# Mutations at the interface of a minibinder and Zmp:0000000624

## The sequences and the site

The target is Zmp:0000000624 from Cyprinodon variegatus, possibly one domain of it: PVGTQEPEGEEDQEKALTPEEKRVLERKMKKILKKEEKKRLKAEGQTKPKTPEPSQSAWKHSLEYLDCWLKKRSAWKFQKNRQTWLLQNMYDSEKIPDNVFSVLLQYLEGLCGTAKDITVQKALKLVEESGDAPNDAVVQQRAQRAREVIQLLS

The starting design is a 93-residue minibinder: EEEIEEEVEEELERFKEILEEFMGEEEKLEGKPFSREEIREFIERVDRFINELLRFLGIMAAFGRSLYKKAVRYLKILIKLEKILIKYLRERQ

A model of the two together, with the target as the first chain:
Amino acid sequence: PVGTQEPEGEEDQEKALTPEEKRVLERKMKKILKKEEKKRLKAEGQTKPKTPEPSQSAWKHSLEYLDCWLKKRSAWKFQKNRQTWLLQNMYDSEKIPDNVFSVLLQYLEGLCGTAKDITVQKALKLVEESGDAPNDAVVQQRAQRAREVIQLLS
Amino acid sequence: EEEIEEEVEEELERFKEILEEFMGEEEKLEGKPFSREEIREFIERVDRFINELLRFLGIMAAFGRSLYKKAVRYLKILIKLEKILIKYLRERQ
Repeated sequence: PVGTQEPEGEEDQEKALTPEEKRVLERKMKKILKKEEKKRLKAEGQTKPKTPEPSQSAWKHSLEYLDCWLKKRSAWKFQKNRQTWLLQNMYDSEKIPDNVFSVLLQYLEGLCGTAKDITVQKALKLVEESGDAPNDAVVQQRAQRAREVIQLLS
Repeated sequence: EEEIEEEVEEELERFKEILEEFMGEEEKLEGKPFSREEIREFIERVDRFINELLRFLGIMAAFGRSLYKKAVRYLKILIKLEKILIKYLRERQ
């Protein structure tokens, strides 16, 4: 979540992993590769679409939220409902134009935890599904935004 | 058209070979502990591959569904690997 600080766990020292820790890490990495291959055979969409509510009030307040974050940071406060609306609508260029999306990308740099994970997975699904509609300009525009989101958060 | 698809497939095989070499080199280095700095360097290399693959996906969206799906599969694997490495680093403080 944007309001939560994560500890800085990176130490300066060259702390060596024990041979046992190295082996565990290697096994986990290899198992991930095998499981992803197996999931390819059975993979279905995991992210469920949410019903957006396109009221003028929600749209306006979410844009004001983002503008406040950008320009008046000392007065800004985290509001989960505004962030949720932005995450649900960021791929719709009619609701969020390119210039606003650029600001939203800056805002997303601070995303962490479950919200970050969900956002990355949704973006992956958009990229994946866009391969089925290569000539659909709307689908391809959304996939481009999704690739930018993945690049930022991964 | 067929030459373009062949060129794209060769690029994907290059990405696959790099990933497999990364995983295989860890097996060959068994017995040598990885430092936290080495793990961080692995994360940075994975992130670089992710970014290159994302740029590649942006170019190849119009060319071939089979190749596109293969590239997306590799992207998913790399993202999951990066997340696991980061978690491992945090838990081993």

All structures and binding effects described here come from computation, and none is measured.

The site is a mostly helical region at the target's C-terminal end. One stretch presents hydrophobic Leu124 and Val127 among acidic Asp117, Glu128 and Asp132. Another presents Arg147, Ile150 and Gln151 and ends at Ser154.

Binder helix 3 follows the first stretch. Its Tyr68 rests on Val127 and Gly131, Val72 meets Glu128, and Leu75, Lys76 and Ile79 gather around Leu124. Binder Arg65, Lys76 and Lys83 form salt bridges with Asp132, Glu128 and Asp117, respectively. Binder helix 2 reaches the second stretch through Asn51 and Leu54.

Each variant is built on the running best, initially the starting design, and compared with it. All mutations are in the binder, and residues numbered above 100 belong to the target.

## Helix 2 and the target's C-terminal stretch

The first variant has isoleucine in place of Leu54 and arginine in place of Glu82, and the model says it greatly weakens the interface. Ile54 keeps leucine's partners, target Arg147, Ile150 and Gln151. Arg82, on helix 3, lies against Ser154 and hydrogen-bonds to its backbone, where glutamate only grazed it. The binder shifts on the target, but the contacts themselves do not explain the loss.

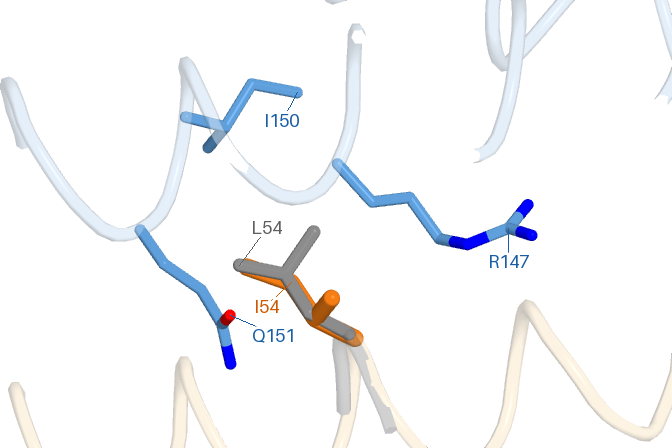
Isoleucine (orange) in place of binder Leu54 (gray), with target Arg147, Ile150 and Gln151 in blue. The close-ups each come from a single predicted structure, whose polar contacts are dashed; the text goes by what most predictions agree on, which may be fewer bonds.

With arginine in place of Asp47 and alanine in place of Gly58, the binder is predicted to be tighter than the running best. Arg47 turns a faint contact with target Ser154 into a backbone hydrogen bond, and Ala58 settles against Arg147, which glycine hardly reached. The pose also moves. A positive side chain may suit the target's chain end better than an acid, while alanine adds a methyl group and generally stabilizes helices. Neither mutation can be credited alone, and both are carried forward.

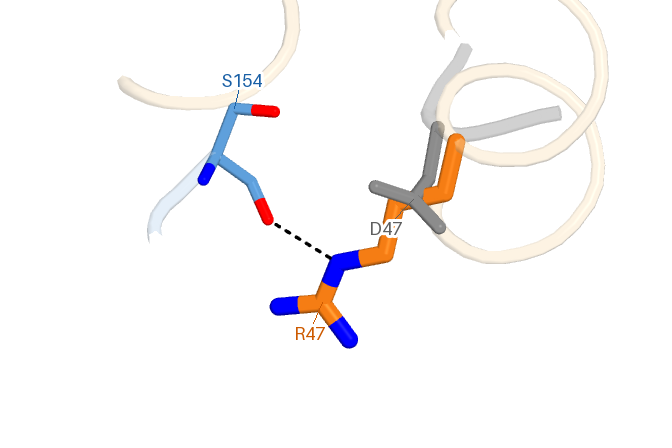
Arginine in place of binder Asp47, with target Ser154.

The binder bearing phenylalanine in place of Asn51 and threonine in place of Arg65 performs much like the running best in the prediction. Phe51 lies on target Gln151 as asparagine did, while Thr65 gives up the Asp132 salt bridge and finds no lasting partner. That bridge may be dispensable, unless the new ring compensates for it. Neither mutation is kept.

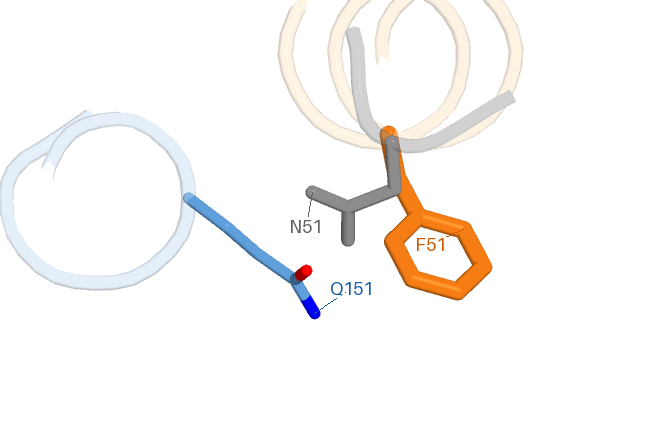
Phenylalanine in place of binder Asn51, with target Gln151.

Should tyrosine in place of Leu54 and tryptophan in place of Ala58 be adopted, the target is expected to be held far more weakly. Both original residues touch target Arg147, and Leu54 also meets Ile150 and Gln151. No reliable pose emerges for the variant. Two large rings plausibly overcrowd this face of helix 2.

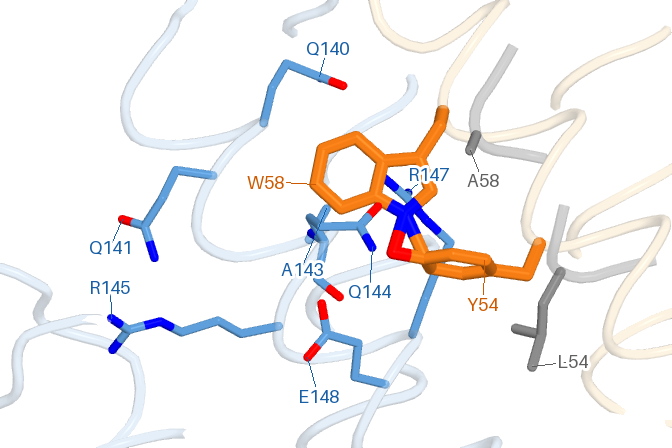
Tyrosine in place of Leu54 and tryptophan in place of Ala58, laid onto the earlier design's pose near target Gln140, Gln144 and Arg147.

## Helix 3 and the acidic stretch

The sequence containing glutamate in place of Arg65 and leucine in place of Lys76 is computed to bind much more loosely. The salt bridges to target Asp132 and Glu128 both disappear, and the pose changes. Leu76 rests on Leu124, while Glu65 has no stable contact. Removing two positive charges and adding a negative one probably suits this acidic surface poorly.

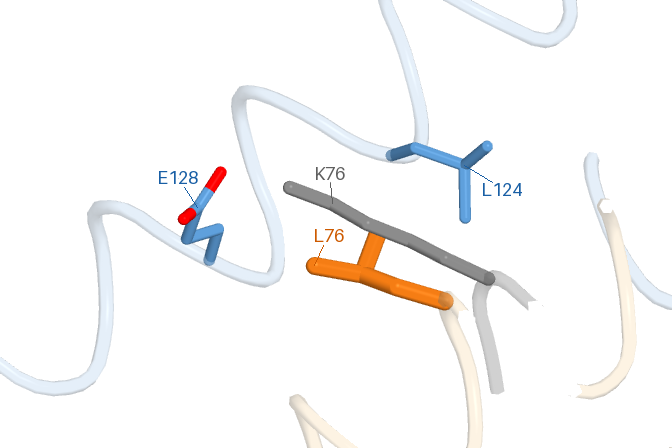
Leucine in place of binder Lys76, with target Leu124 and Glu128.

Threonine in place of Lys76 and histidine in place of Glu82 leave the modelled interface about as strong as before. Thr76 loses the Glu128 bridge and only brushes target Leu124. His82 sits on Ser154 as glutamate did, and binder Ile79 gains a contact with Ile150. Losing a single bridge again appears tolerable, and the running best stays unchanged.

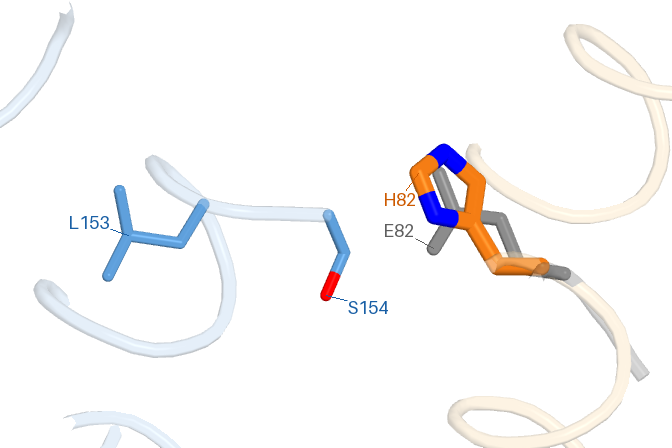
Histidine in place of binder Glu82, with target Leu153 and Ser154.

## Both helices around Val127, Glu128 and Arg147

With valine in place of Ala58 and leucine in place of Tyr68, the binder is predicted to be far looser than the running best. Leu68 touches target Val127 and Glu128 but lacks tyrosine's contact with Gly131 and its hydrogen bonds to Ser130 and the Val127 backbone. Val58, though larger than alanine, only skims Arg147 and Gln144. Binder Arg47 also loses its hydrogen bond to Ser154. New packing of Arg65 on Asp132 and Leu75 on Ile150 apparently cannot make up the difference.

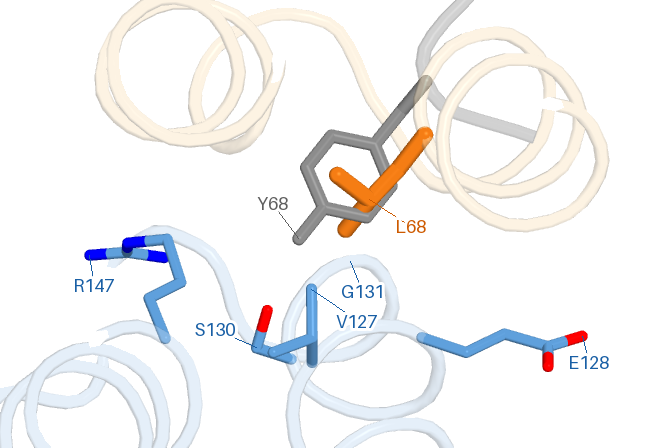
Leucine in place of binder Tyr68, with target Val127, Glu128, Ser130, Gly131 and Arg147.

The binder bearing lysine in place of Val72 and asparagine in place of Lys83 falls far below the running best in the prediction. It cannot be placed on the target with confidence, so its contacts are unknown. Neutral asparagine cannot reproduce the salt bridge to target Asp117. Lysine might seem a good partner for Glu128, but it may be too long for the space where valine meets that residue.

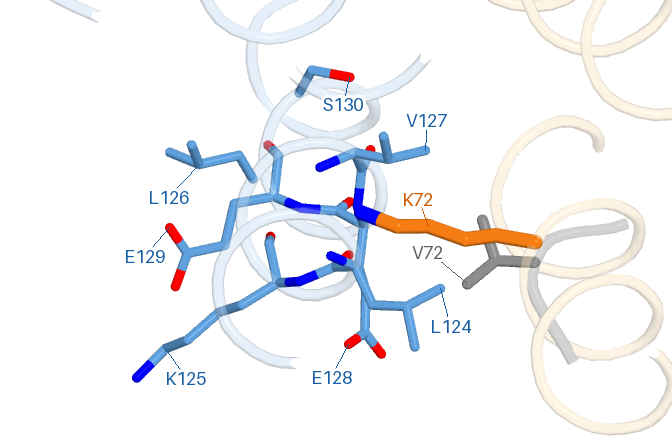
Lysine in place of binder Val72, laid onto the earlier design's pose beside target residues Leu124 to Ser130.

Should leucine in place of Ile50 and aspartate in place of Tyr68 be adopted, the expected hold on the target is much weaker. The model finds no dependable arrangement for the complex. Ile50 has only a marginal contact with target Ser154, so suspicion falls mainly on Asp68, which removes the ring and brings a negative charge near Glu128. An effect of Leu50 cannot be excluded.

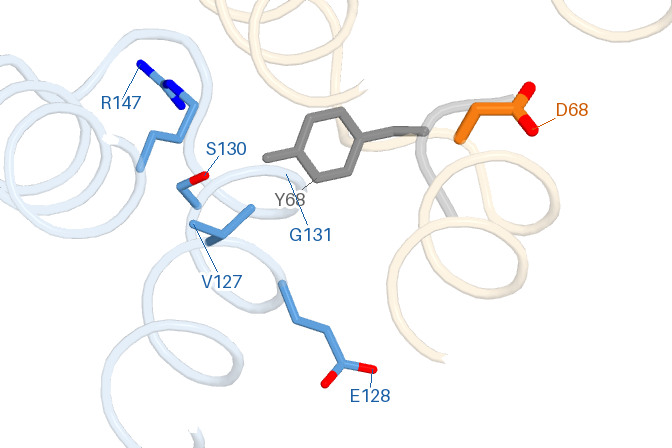
Aspartate in place of binder Tyr68, laid onto the earlier design's pose with target Val127, Glu128, Ser130 and Gly131.

The sequence containing tyrosine in place of Asn51 and lysine in place of Val72 is computed to bind far more loosely. The original residues rest on target Gln151 and Glu128, and the new pose is too uncertain to interpret. An aromatic ring at position 51 is tolerated in an earlier variant, whereas both Lys72 variants fare badly, making lysine the likelier cause.

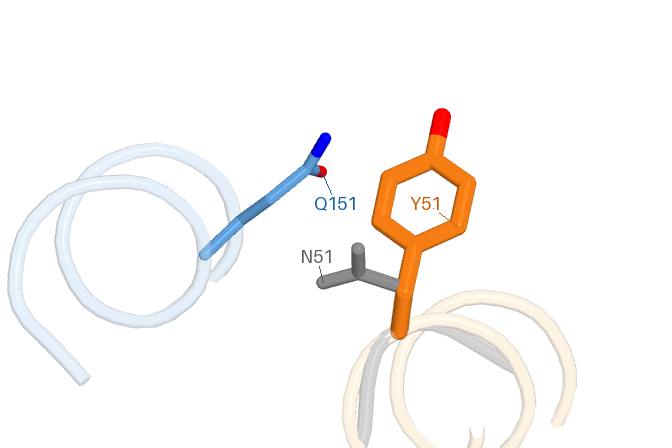
Tyrosine in place of binder Asn51, laid onto the earlier design's pose with target Gln151.

Threonine in place of Ala58 and alanine in place of Val72 greatly weaken the interface, according to the model. Thr58 exchanges packing on target Arg147 for a hydrogen bond, binder Tyr68 also bonds to Arg147, and Ala72 still touches Glu128. These contacts do not account for the decline. A branched residue may fit poorly at 58, or alanine may underfill 72, and extra hydrogen bonds evidently guarantee no gain.

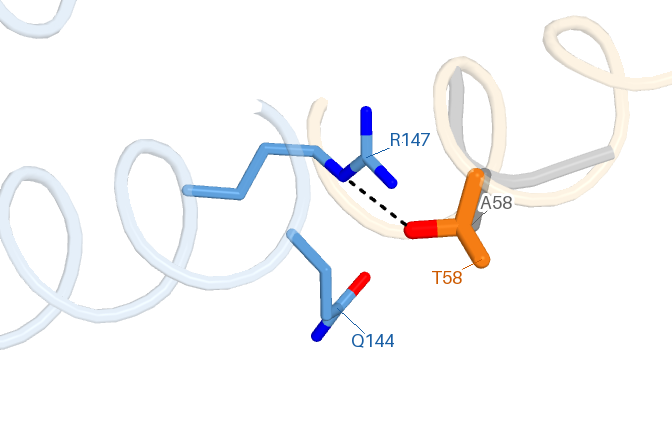
Threonine in place of Ala58, with the old binder laid onto the new pose beside target Gln144 and Arg147.

With methionine in place of Arg65 and isoleucine in place of Tyr68, predicted binding is much looser than for the running best. Met65 loses the Asp132 bridge and just reaches target Gly131. Ile68 keeps the Gly131 contact but loses Val127 and tyrosine's hydrogen bonds, and binder Arg47 no longer bonds to Ser154. Binder Leu57 and Val72 now meet Val127, and Leu75 meets Ile150. Since another uncharged residue is tolerated at 65, the missing ring is the more probable cause.

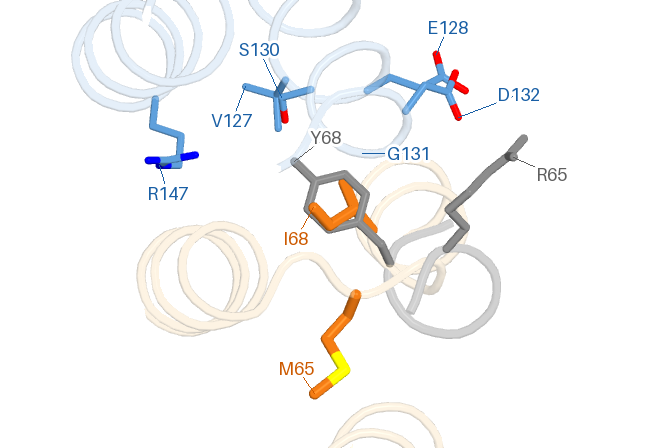
Isoleucine in place of Tyr68 and methionine in place of Arg65, with target Val127, Ser130, Gly131 and Asp132.

## The connecting loop and the length of helix 3

The binder bearing proline in place of Ala62 and valine in place of Ile79 outperforms the running best in the prediction. Pro62, in the loop between helices 2 and 3, lightly touches target Pro134, where alanine had no consistent contact. Val79 sits on Leu124 as isoleucine did. Such small contact changes explain little, although proline may stiffen the loop and valine may fit more easily. Both mutations are carried forward.

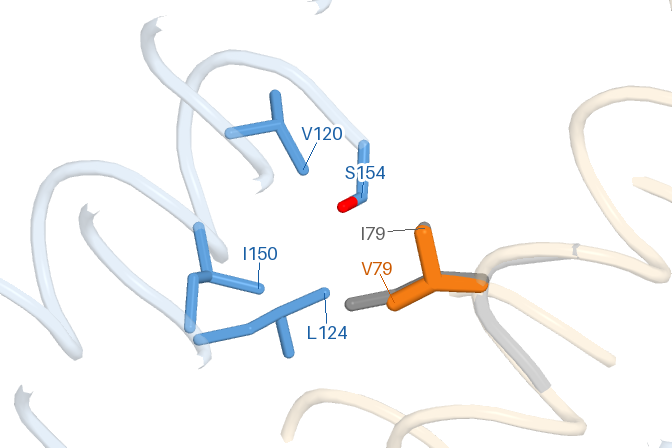
Valine in place of Ile79, with the old binder laid onto the new pose beside target Val120, Leu124, Ile150 and Ser154.

Should phenylalanine in place of Tyr68 and lysine in place of Ile86 be adopted, the target is expected to be held about equally tightly. Phe68 loses the hydroxyl's hydrogen bonds but covers target Val127, Glu128 and Gly131. Unlike the unengaged isoleucine, Lys86 bonds to the Ser154 backbone, though it approaches the like charge of Lys116. In the shifted pose, binder Arg47 trades packing on Ser154 for a bond to the Gln151 backbone, while Val79 packs against Ser154 and Glu82 hydrogen-bonds to it. The ring at 68 seems to matter more than its hydroxyl, although these gains could mask a cost. Neither mutation is retained.

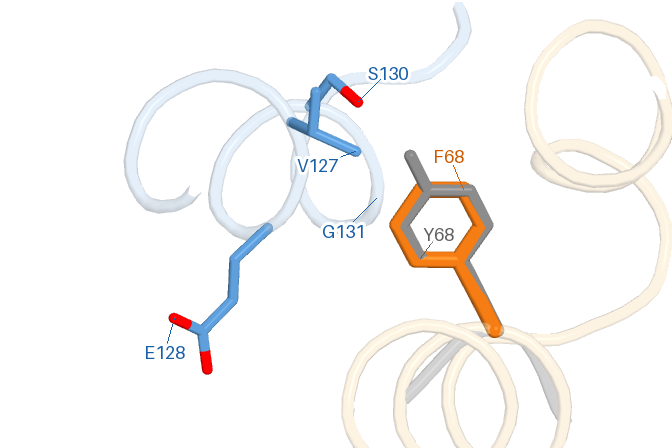
Phenylalanine in place of Tyr68, with the old binder laid onto the new pose beside target Val127, Glu128, Ser130 and Gly131.

## Helix 2 at Ile150 and Gln151

The sequence containing alanine in place of Asn51 and asparagine in place of Leu54 is computed to bind more loosely. Ala51 scarcely reaches target Gln151, on which asparagine rested. Asn54 stays against Arg147 and hydrogen-bonds to its backbone, but loses Ile150 and Gln151. The polar bond appears a poor exchange for leucine's broader packing.

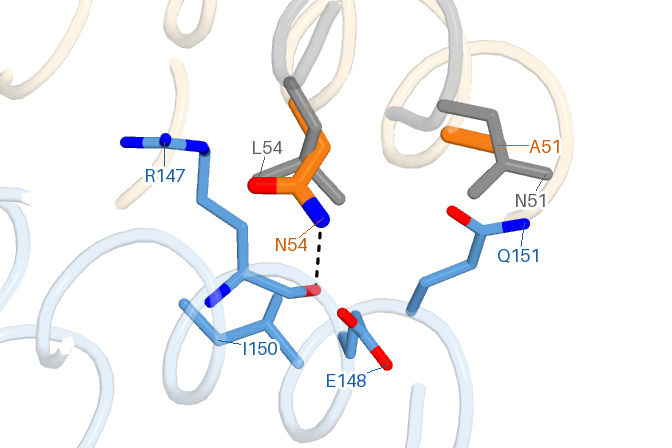
Asparagine in place of Leu54 and alanine in place of Asn51, with target Arg147, Glu148, Ile150 and Gln151.

Asparagine in place of Leu54, paired with lysine in place of Ile86, weakens the modelled interface. Asn54 again engages only target Arg147. The pose shifts, Lys86 gains a bond to the Ser154 backbone, and binder Leu75 meets Ile150. Because Lys86 also occurs in a neutral variant and both Asn54 variants lose ground, the removal of leucine is the probable cause.

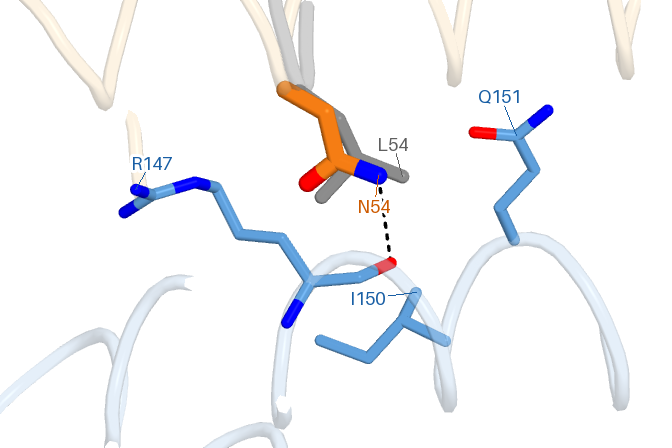
Asparagine in place of binder Leu54, with target Arg147, Ile150 and Gln151.

## The whole interface

The overall best design has arginine in place of Asp47, alanine in place of Gly58, proline in place of Ala62 and valine in place of Ile79. It is predicted to bind better than the starting design, and its interface is modelled with confidence.

Its sequence is: EEEIEEEVEEELERFKEILEEFMGEEEKLEGKPFSREEIREFIERVRRFINELLRFLAIMAPFGRSLYKKAVRYLKILVKLEKILIKYLRERQ

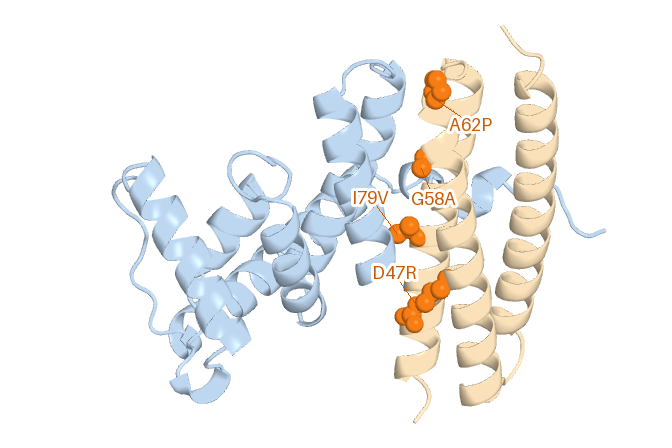
The final complex, with the target in pale blue, the binder in pale orange and the side chains that differ from the start as orange spheres.

The predictions favor an aromatic ring at binder position 68, over target Val127 and Gly131, and leucine at 54, across Arg147, Ile150 and Gln151. They also favor alanine at 58 against Arg147, valine at 72 against Glu128, and aliphatic residues at 75 and 79 on Leu124, although 75 is never varied. Arginine at 47 near the target's chain end and proline at 62 in the loop each belong to a favorable pair. Basic residues at 65, 76 and 83 complement the target's acids, though the bridge from either 65 or 76 seems individually expendable.

The predictions disfavor nonaromatic residues at 68, the tested replacements for Leu54, side chains larger than alanine at 58, lysine at 72, and a marked loss of positive charge along helix 3. Because every variant carries two mutations, these preferences remain inferences. Together they suggest that close-fitting side chains count for more on this target than additional hydrogen bonds.